Q: The target is a DUF2493 domain-containing protein from Haliscomenobacter: MKLLITGSRRATAQDYAGLVAAIQKYAPQASEILHGGAMGADQLAEQYARAQGLPVTVIRPDYTQWPAKVAPLKRNHQLVALADGVIALYKGKRKGGTAYTARLAQDAGKLLVELHDSGEYTPGEQLSMPI

The starting binder is a nanobody: QVKLEESGGGSVQTGGSLRLTCAASGRTSSLNIIGWFRQAPGKEREFVSGINLRRGRTGYADSVKGRFTISRDNAKNTVDLQMNSLKPEDTAIYYCAAQKYYVTQLTSSFFDYWGQGTQVTVSS

This is the structural model for those sequences.
Amino acid sequence: MKLLITGSRRATAQDYAGLVAAIQKYAPQASEILHGGAMGADQLAEQYARAQGLPVTVIRPDYTQWPAKVAPLKRNHQLVALADGVIALYKGKRKGGTAYTARLAQDAGKLLVELHDSGEYTPGEQLSMPI
Amino acid sequence: QVKLEESGGGSVQTGGSLRLTCAASGRTSSLNIIGWFRQAPGKEREFVSGINLRRGRTGYADSVKGRFTISRDNAKNTVDLQMNSLKPEDTAIYYCAAQKYYVTQLTSSFFDYWGQGTQVTVSS
């Protein structure tokens, strides 16, 4: 199972234990970790993969081919296309690139798990969902 | 930290109706999905119906669509399952369950909190 870990650039070492627990609960068959190479959640994904001895695929935005506003979105499409499931880690409101990536996974009918600081959805950015 | 209690189970004849209630207590503001599962003797626990507490969206297993209706009462912190046109095949223990985190898949393994179950028996 190829597992995409995406989330806030503001995620810190304090979020690592919660991320590990979520992977073990919802994606115990994860055999490869995918991430975007950013700070925060992506670094926690790298840390998990290294600790478990799992292969990692990193796809960074291509700013030589795409404008700054587009490159991260193109990269997110590539990551979701490779992934079998997605864990999205939010810090604060459910918005931005993380919410966009979560919607791509949902629209593709793939496993999506959405993690929040307090275990609650942040009001304000609810995407259309099957349920 | 979340407690779920089912009520409203019982016996009814084919074509009858029952209303199940799931009462949630504890840290319920963190819940996203509450669902109903059922388990007949010798069978695996199966999804029946679910409701997204934040969006109000509902979902149903194909075997119960058009007969069962899930709804919520935020004032009482309850979720109800209205079961109409009951069949002997609906005979099972019905469980209320809730997800700690939002998960797109509604398999029983992705639900974290469970009630004790309530028996529903539908006679011919």

How does it sit on the target?

A: Every structure and binding outcome here is computed, not measured. Numbering is sequential along each chain, not an antibody scheme.

The binder's CDR3 loop lies along a target strand, with Y102 and T104 pairing backbone to backbone with target E114 and L112. Binder Y101, V103 and F110 gather around target Y26, and binder D112 forms a salt bridge with target K25. CDR2 meets the target's C-terminal tail.

Q: In the first round, is there any binding benefit from I51R?

A: None; it's a predicted liability. Both isoleucine and arginine at this CDR2 position only graze target I131, so the contacts don't explain the loss.

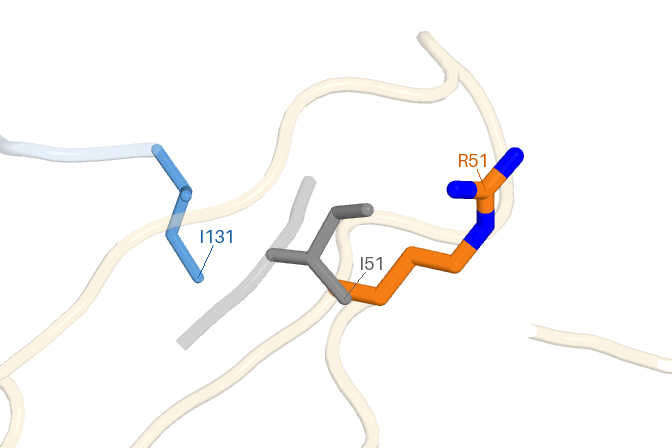
I51R beside target I131, with the old side chain gray, the new one orange and target residues blue. Here and below, any dashes link polar atoms that lie close in one sampled model; some don't hold up in repeat predictions, and the text doesn't count them.

Q: What is the expected outcome of Y102E relative to the running best?

A: Likely much impaired. Binder Y102 hydrogen-bonds to target Q106 and the I131 backbone, and rests against E114 and M129. The glutamate variant has no reliable pose, perhaps because a short, charged side chain cannot replace the ring's packing.

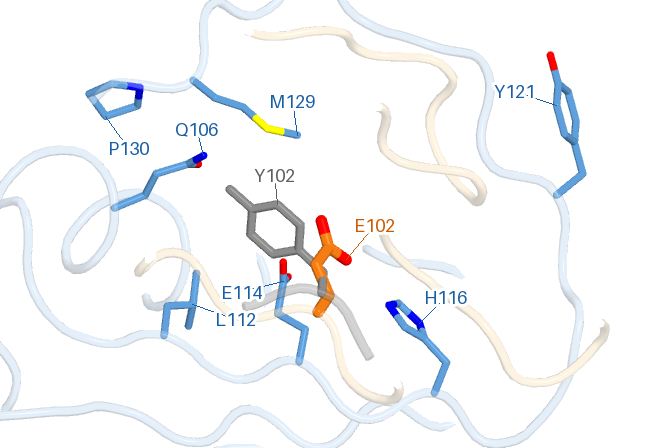
Y102E among target Q106, E114 and M129.

Q: Would R55G+G59V bind better or worse?

A: Neither; it's predicted to be about the same. In CDR2, glycine gives up R55's contacts with target Q126, L127 and M129, but also removes a positive charge near target R94. The new valine leans on target I131. Gains and losses may cancel, and neither edit is kept.

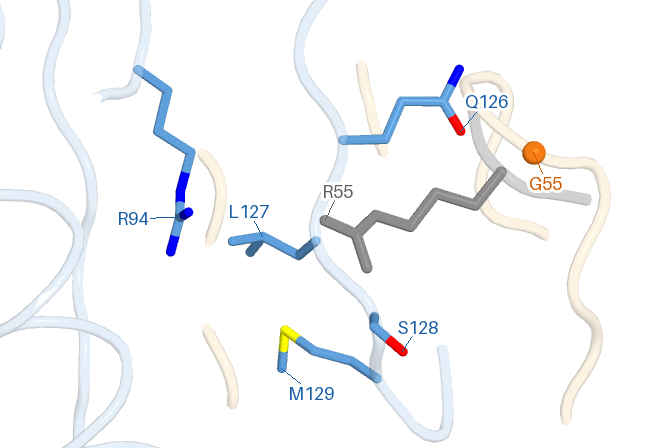
R55G near target R94, Q126, L127 and M129.

Q: What happens to affinity with Y102T?

A: Predicted affinity falls sharply, and no dependable pose emerges. Threonine keeps a hydroxyl but is probably too short to bridge target Q106 and the tail as tyrosine does.

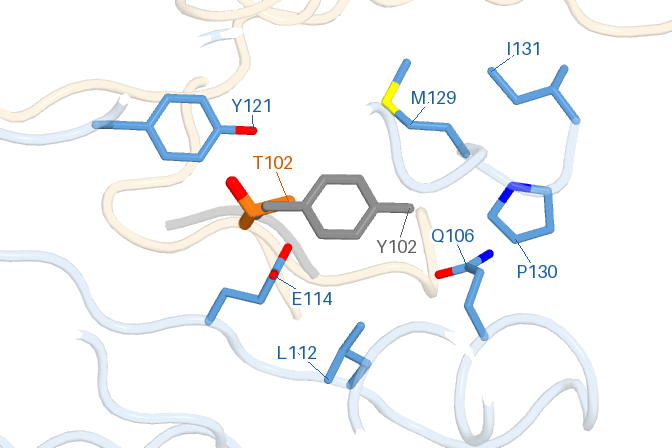
Y102T with target Q106, E114, M129 and I131.

Q: Is R55L+T104M a stronger or weaker binder than the running best?

A: Much weaker, as modelled, with no trustworthy pose. Binder T104 hydrogen-bonds to the backbone of target K110 and L112, and binder R55 to that of target L127. Nonpolar side chains cannot supply those bonds, though either edit could be responsible.

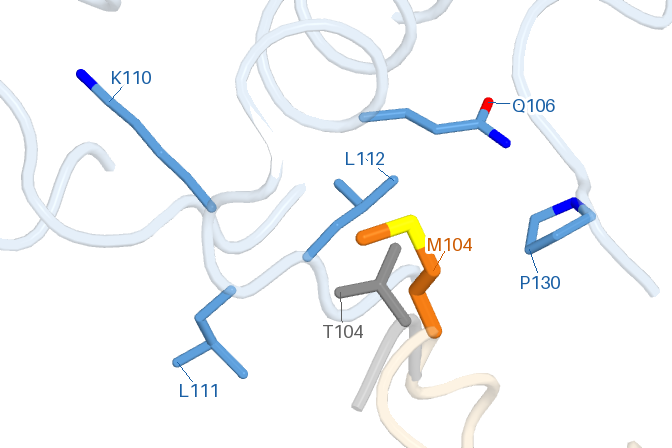
T104M beside target Q106, K110 and L112.

Q: Does S29G+Y102V weaken or strengthen binding?

A: It greatly weakens predicted binding and leaves the pose uncertain. Binder S29, in CDR1, only brushes target E120. The lost tyrosine is the likelier cause, given the earlier single edits there.

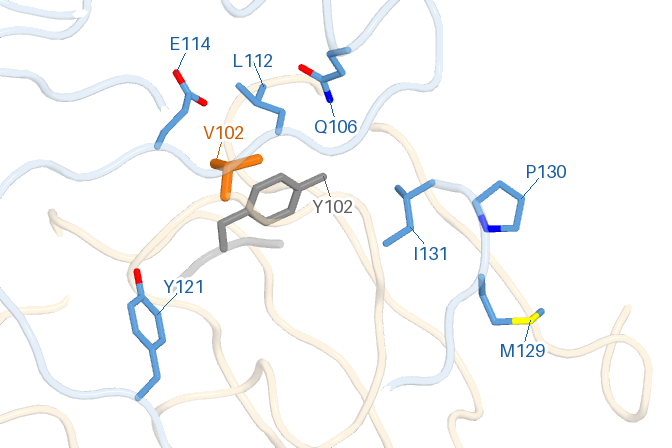
Y102V among target Q106, E114 and M129.

Q: Any benefit from F110L?

A: None; it's a large predicted liability. Binder F110 lies against target Y26 and L111, and the leucine variant cannot be placed with confidence. Leucine is hydrophobic too, so this patch seems to need the ring's size or flat shape.

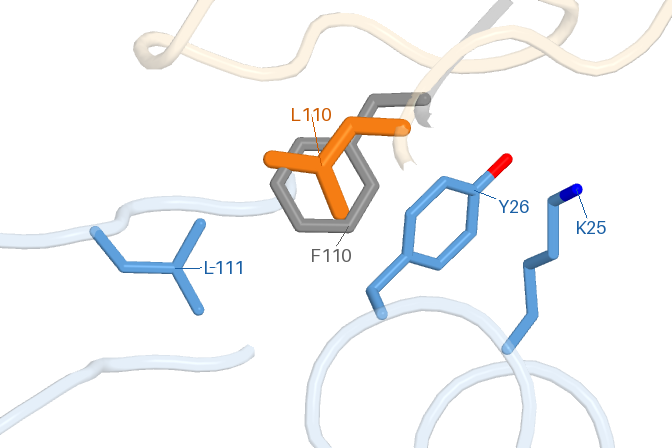
F110L near target K25, Y26 and L111.

Q: How is R57F+Y102I expected to compare?

A: Likely much impaired, again without a reliable pose. Binder R57 hydrogen-bonds to the target M129 backbone, which a phenyl ring cannot do. Losing Y102 may be enough to explain the drop, but this round doesn't separate the edits.

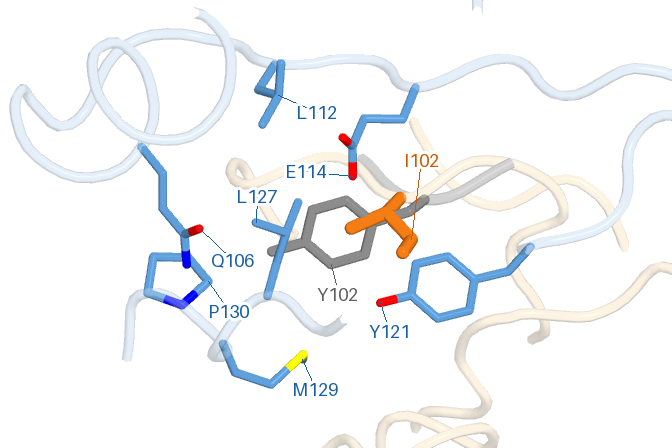
Y102I with target Q106, E114 and M129.

Q: Would Q105R bind better or worse?

A: Better, by prediction, and it replaces the starting design as the running best. The CDR3 glutamine touches target L111. Arginine keeps that contact, lies along target K110 and hydrogen-bonds to the G109 backbone. Its long reach and hydrogen-bond donors plausibly suit this loop, outweighing the packing that binder R54 and R55 lose.

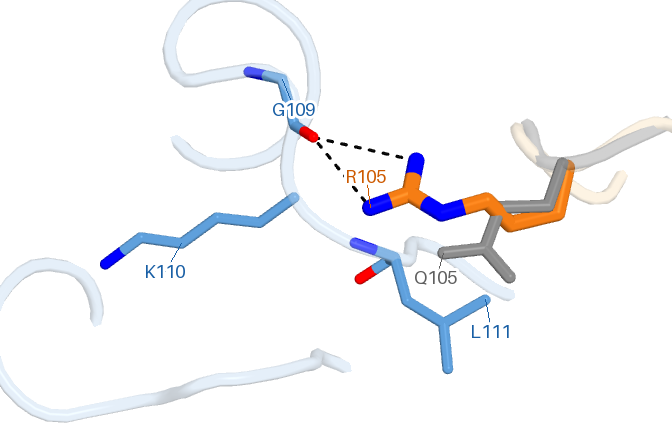
Q105R beside target G109, K110 and L111.

Q: What does L31N do to affinity?

A: Modelled affinity holds steady, and the edit isn't kept. The CDR1 leucine has no lasting target contact, and asparagine just reaches target R94. The pose shifts, bringing binder R54 and R55 near that same positive residue, with no evident net cost.

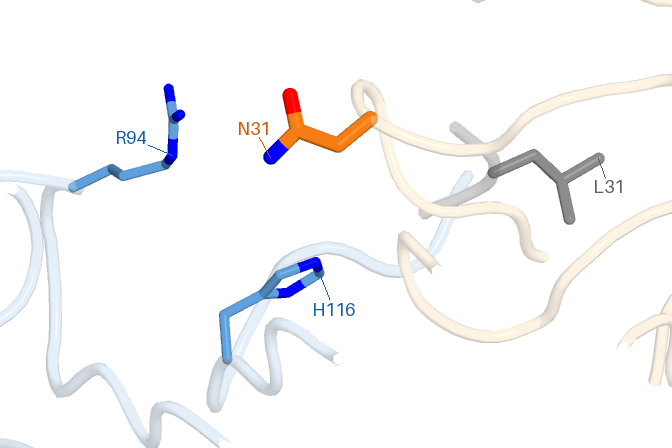
L31N near target R94 and H116, with the old binder laid onto the new pose.

Q: Is Y101R+T104N stronger or weaker?

A: Weaker, in the prediction. Arginine keeps binder Y101's contacts with target Y26 and L115 but loses H116. Asparagine keeps T104's backbone bonds, adding a hydrogen bond to target Q106 and contact with L111. The missing aromatic ring is a plausible cause, though this pair alone cannot show it.

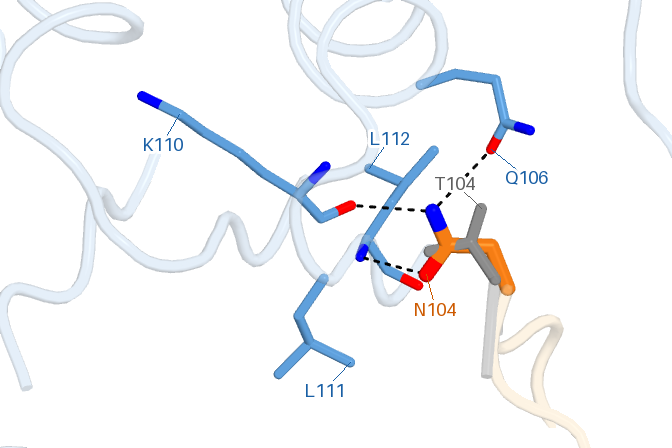
T104N with target Q106, K110, L111 and L112.

Q: Does R54W weaken or strengthen binding?

A: Neither; computed binding is steady. Both side chains rest on target P123. Elsewhere, the binder gains packing against target M129 and L112 and loses some against I131. The running best still carries only Q105R.

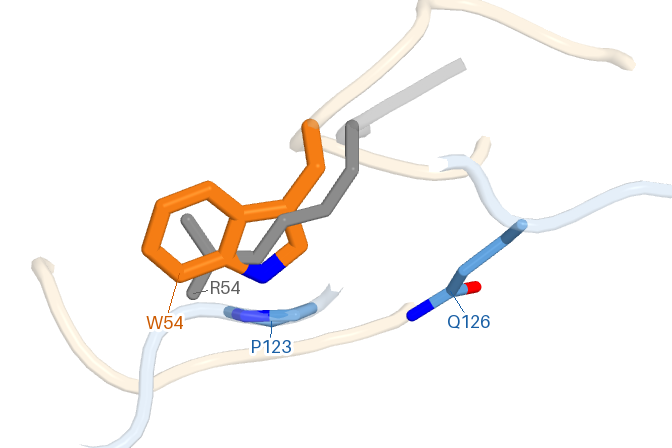
R54W beside target P123 and Q126.

Q: Any benefit from T104N alone?

A: Yes, a predicted benefit, and it joins Q105R in the running best. Asparagine preserves the bonds to the target K110 and L112 backbone, hydrogen-bonds to Q106 and touches L111, although binder R105 loses contact with target K110. The amide seems to reach an extra partner without disturbing the strand pairing. This points to Y101R as the harmful edit in the earlier pair.

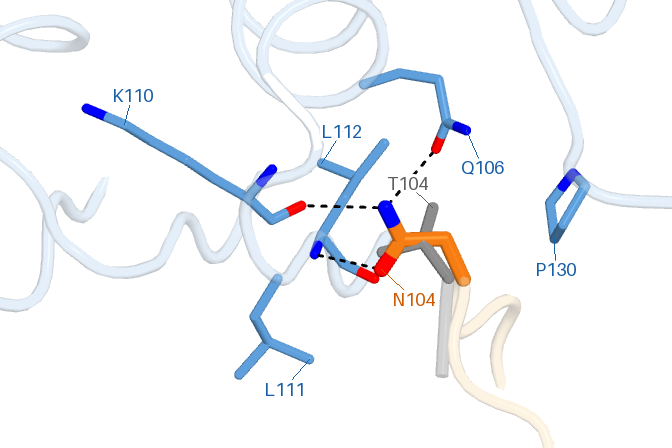
T104N among target Q106, K110, L111 and L112.

Q: What outcome is expected for F110Y+D112E?

A: Likely impaired. Tyrosine keeps the ring's contacts with target Y26 and L111. Glutamate loses binder D112's hydrogen bond to target Y26 and only skims K25 and Y26. The longer acid may fit poorly, but the added hydroxyl could also contribute.

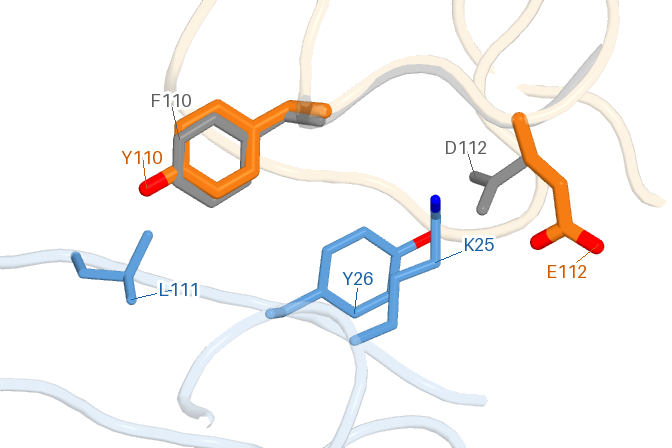
F110Y+D112E near target K25, Y26 and L111.

Q: Would R105E bind better or worse?

A: Far worse, as predicted. Glutamate still touches target L111 but loses the bond to the G109 backbone. A carboxylate cannot donate a hydrogen bond to a backbone carbonyl, which may explain why it fares badly despite the positive target K110 nearby.

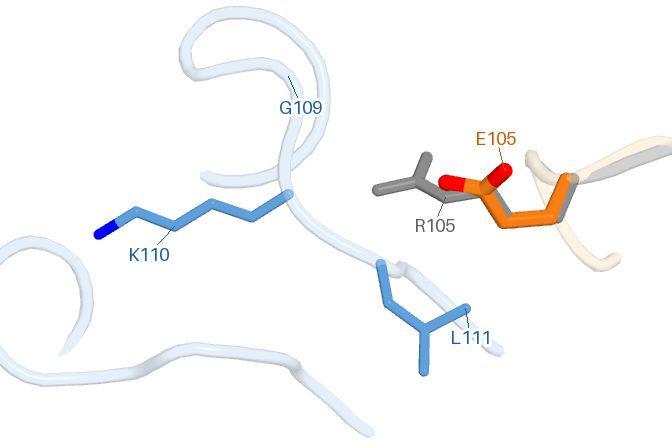
R105E beside target G109, K110 and L111.

Q: What happens to affinity with N52M+S109Q?

A: Predicted affinity rises, and both edits enter the running best. In CDR2, methionine trades asparagine's contacts with target I131 for packing against M129. In CDR3, glutamine loses the backbone bond from S109 to target K25 and makes only glancing contacts.

Meanwhile, binder R55 gains a salt bridge with target E125, and binder Y102 regains its bond to target Q106 and packs against L112 instead of M129. A better fit around the tail may explain the gain, but neither edit is isolated.

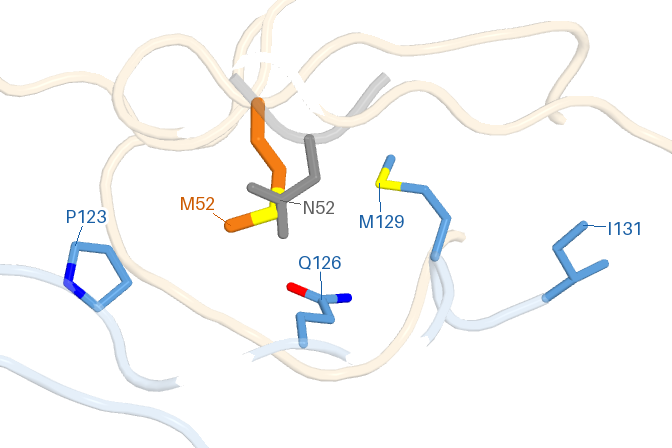
N52M near target P123, Q126, M129 and I131.

Q: Is R105N+D112L stronger or weaker?

A: Much weaker, as modelled, with no dependable pose. The edits remove the binder side chains that hydrogen-bond to target G109 and Y26. Asparagine may be too short for the first bond, and leucine cannot make the second. Their shares of the loss are unknown.

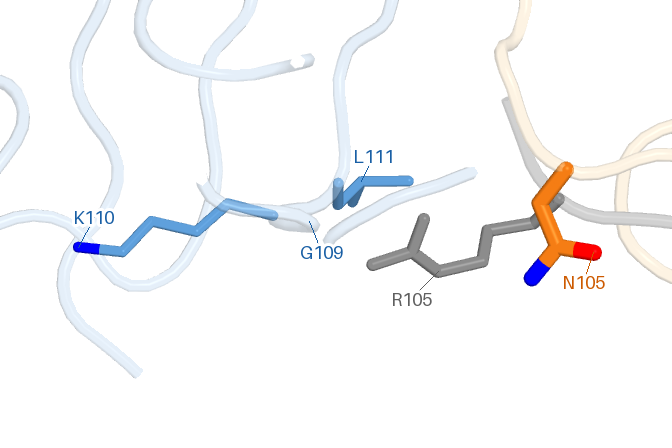
R105N with target G109, K110 and L111.

Q: Which design is best overall?

A: The one carrying N52M+T104N+Q105R+S109Q, predicted to bind far better than the start, with a confidently modelled interface: QVKLEESGGGSVQTGGSLRLTCAASGRTSSLNIIGWFRQAPGKEREFVSGIMLRRGRTGYADSVKGRFTISRDNAKNTVDLQMNSLKPEDTAIYYCAAQKYYVNRLTSQFFDYWGQGTQVTVSS

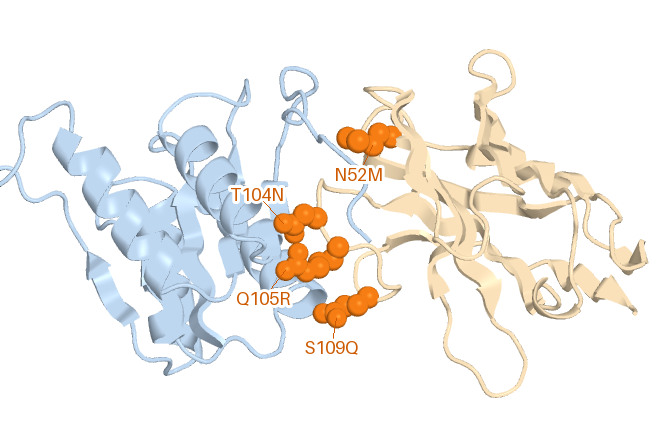
The final complex, with the target pale blue, the binder pale orange and side chains that differ from the start as orange spheres.

Q: What does this target want from a binder?

A: The predictions favor a CDR3 paired with the target strand around L112 and E114. On the binder, they favor tyrosine at 102, asparagine at 104 to reach target Q106, and arginine at 105 to reach the target G109 backbone. Around target Y26, they favor binder Y101 and F110 for aromatic packing, and probably the short acid D112.

CDR2 is more tolerant at 54 and 55, and methionine at 52 appears to suit the target's hydrophobic tail, at least alongside S109Q. The predictions argue against replacing the ring at binder 102 or 110 with a smaller side chain, putting an acid at 105, or putting arginine at 51 and probably 101.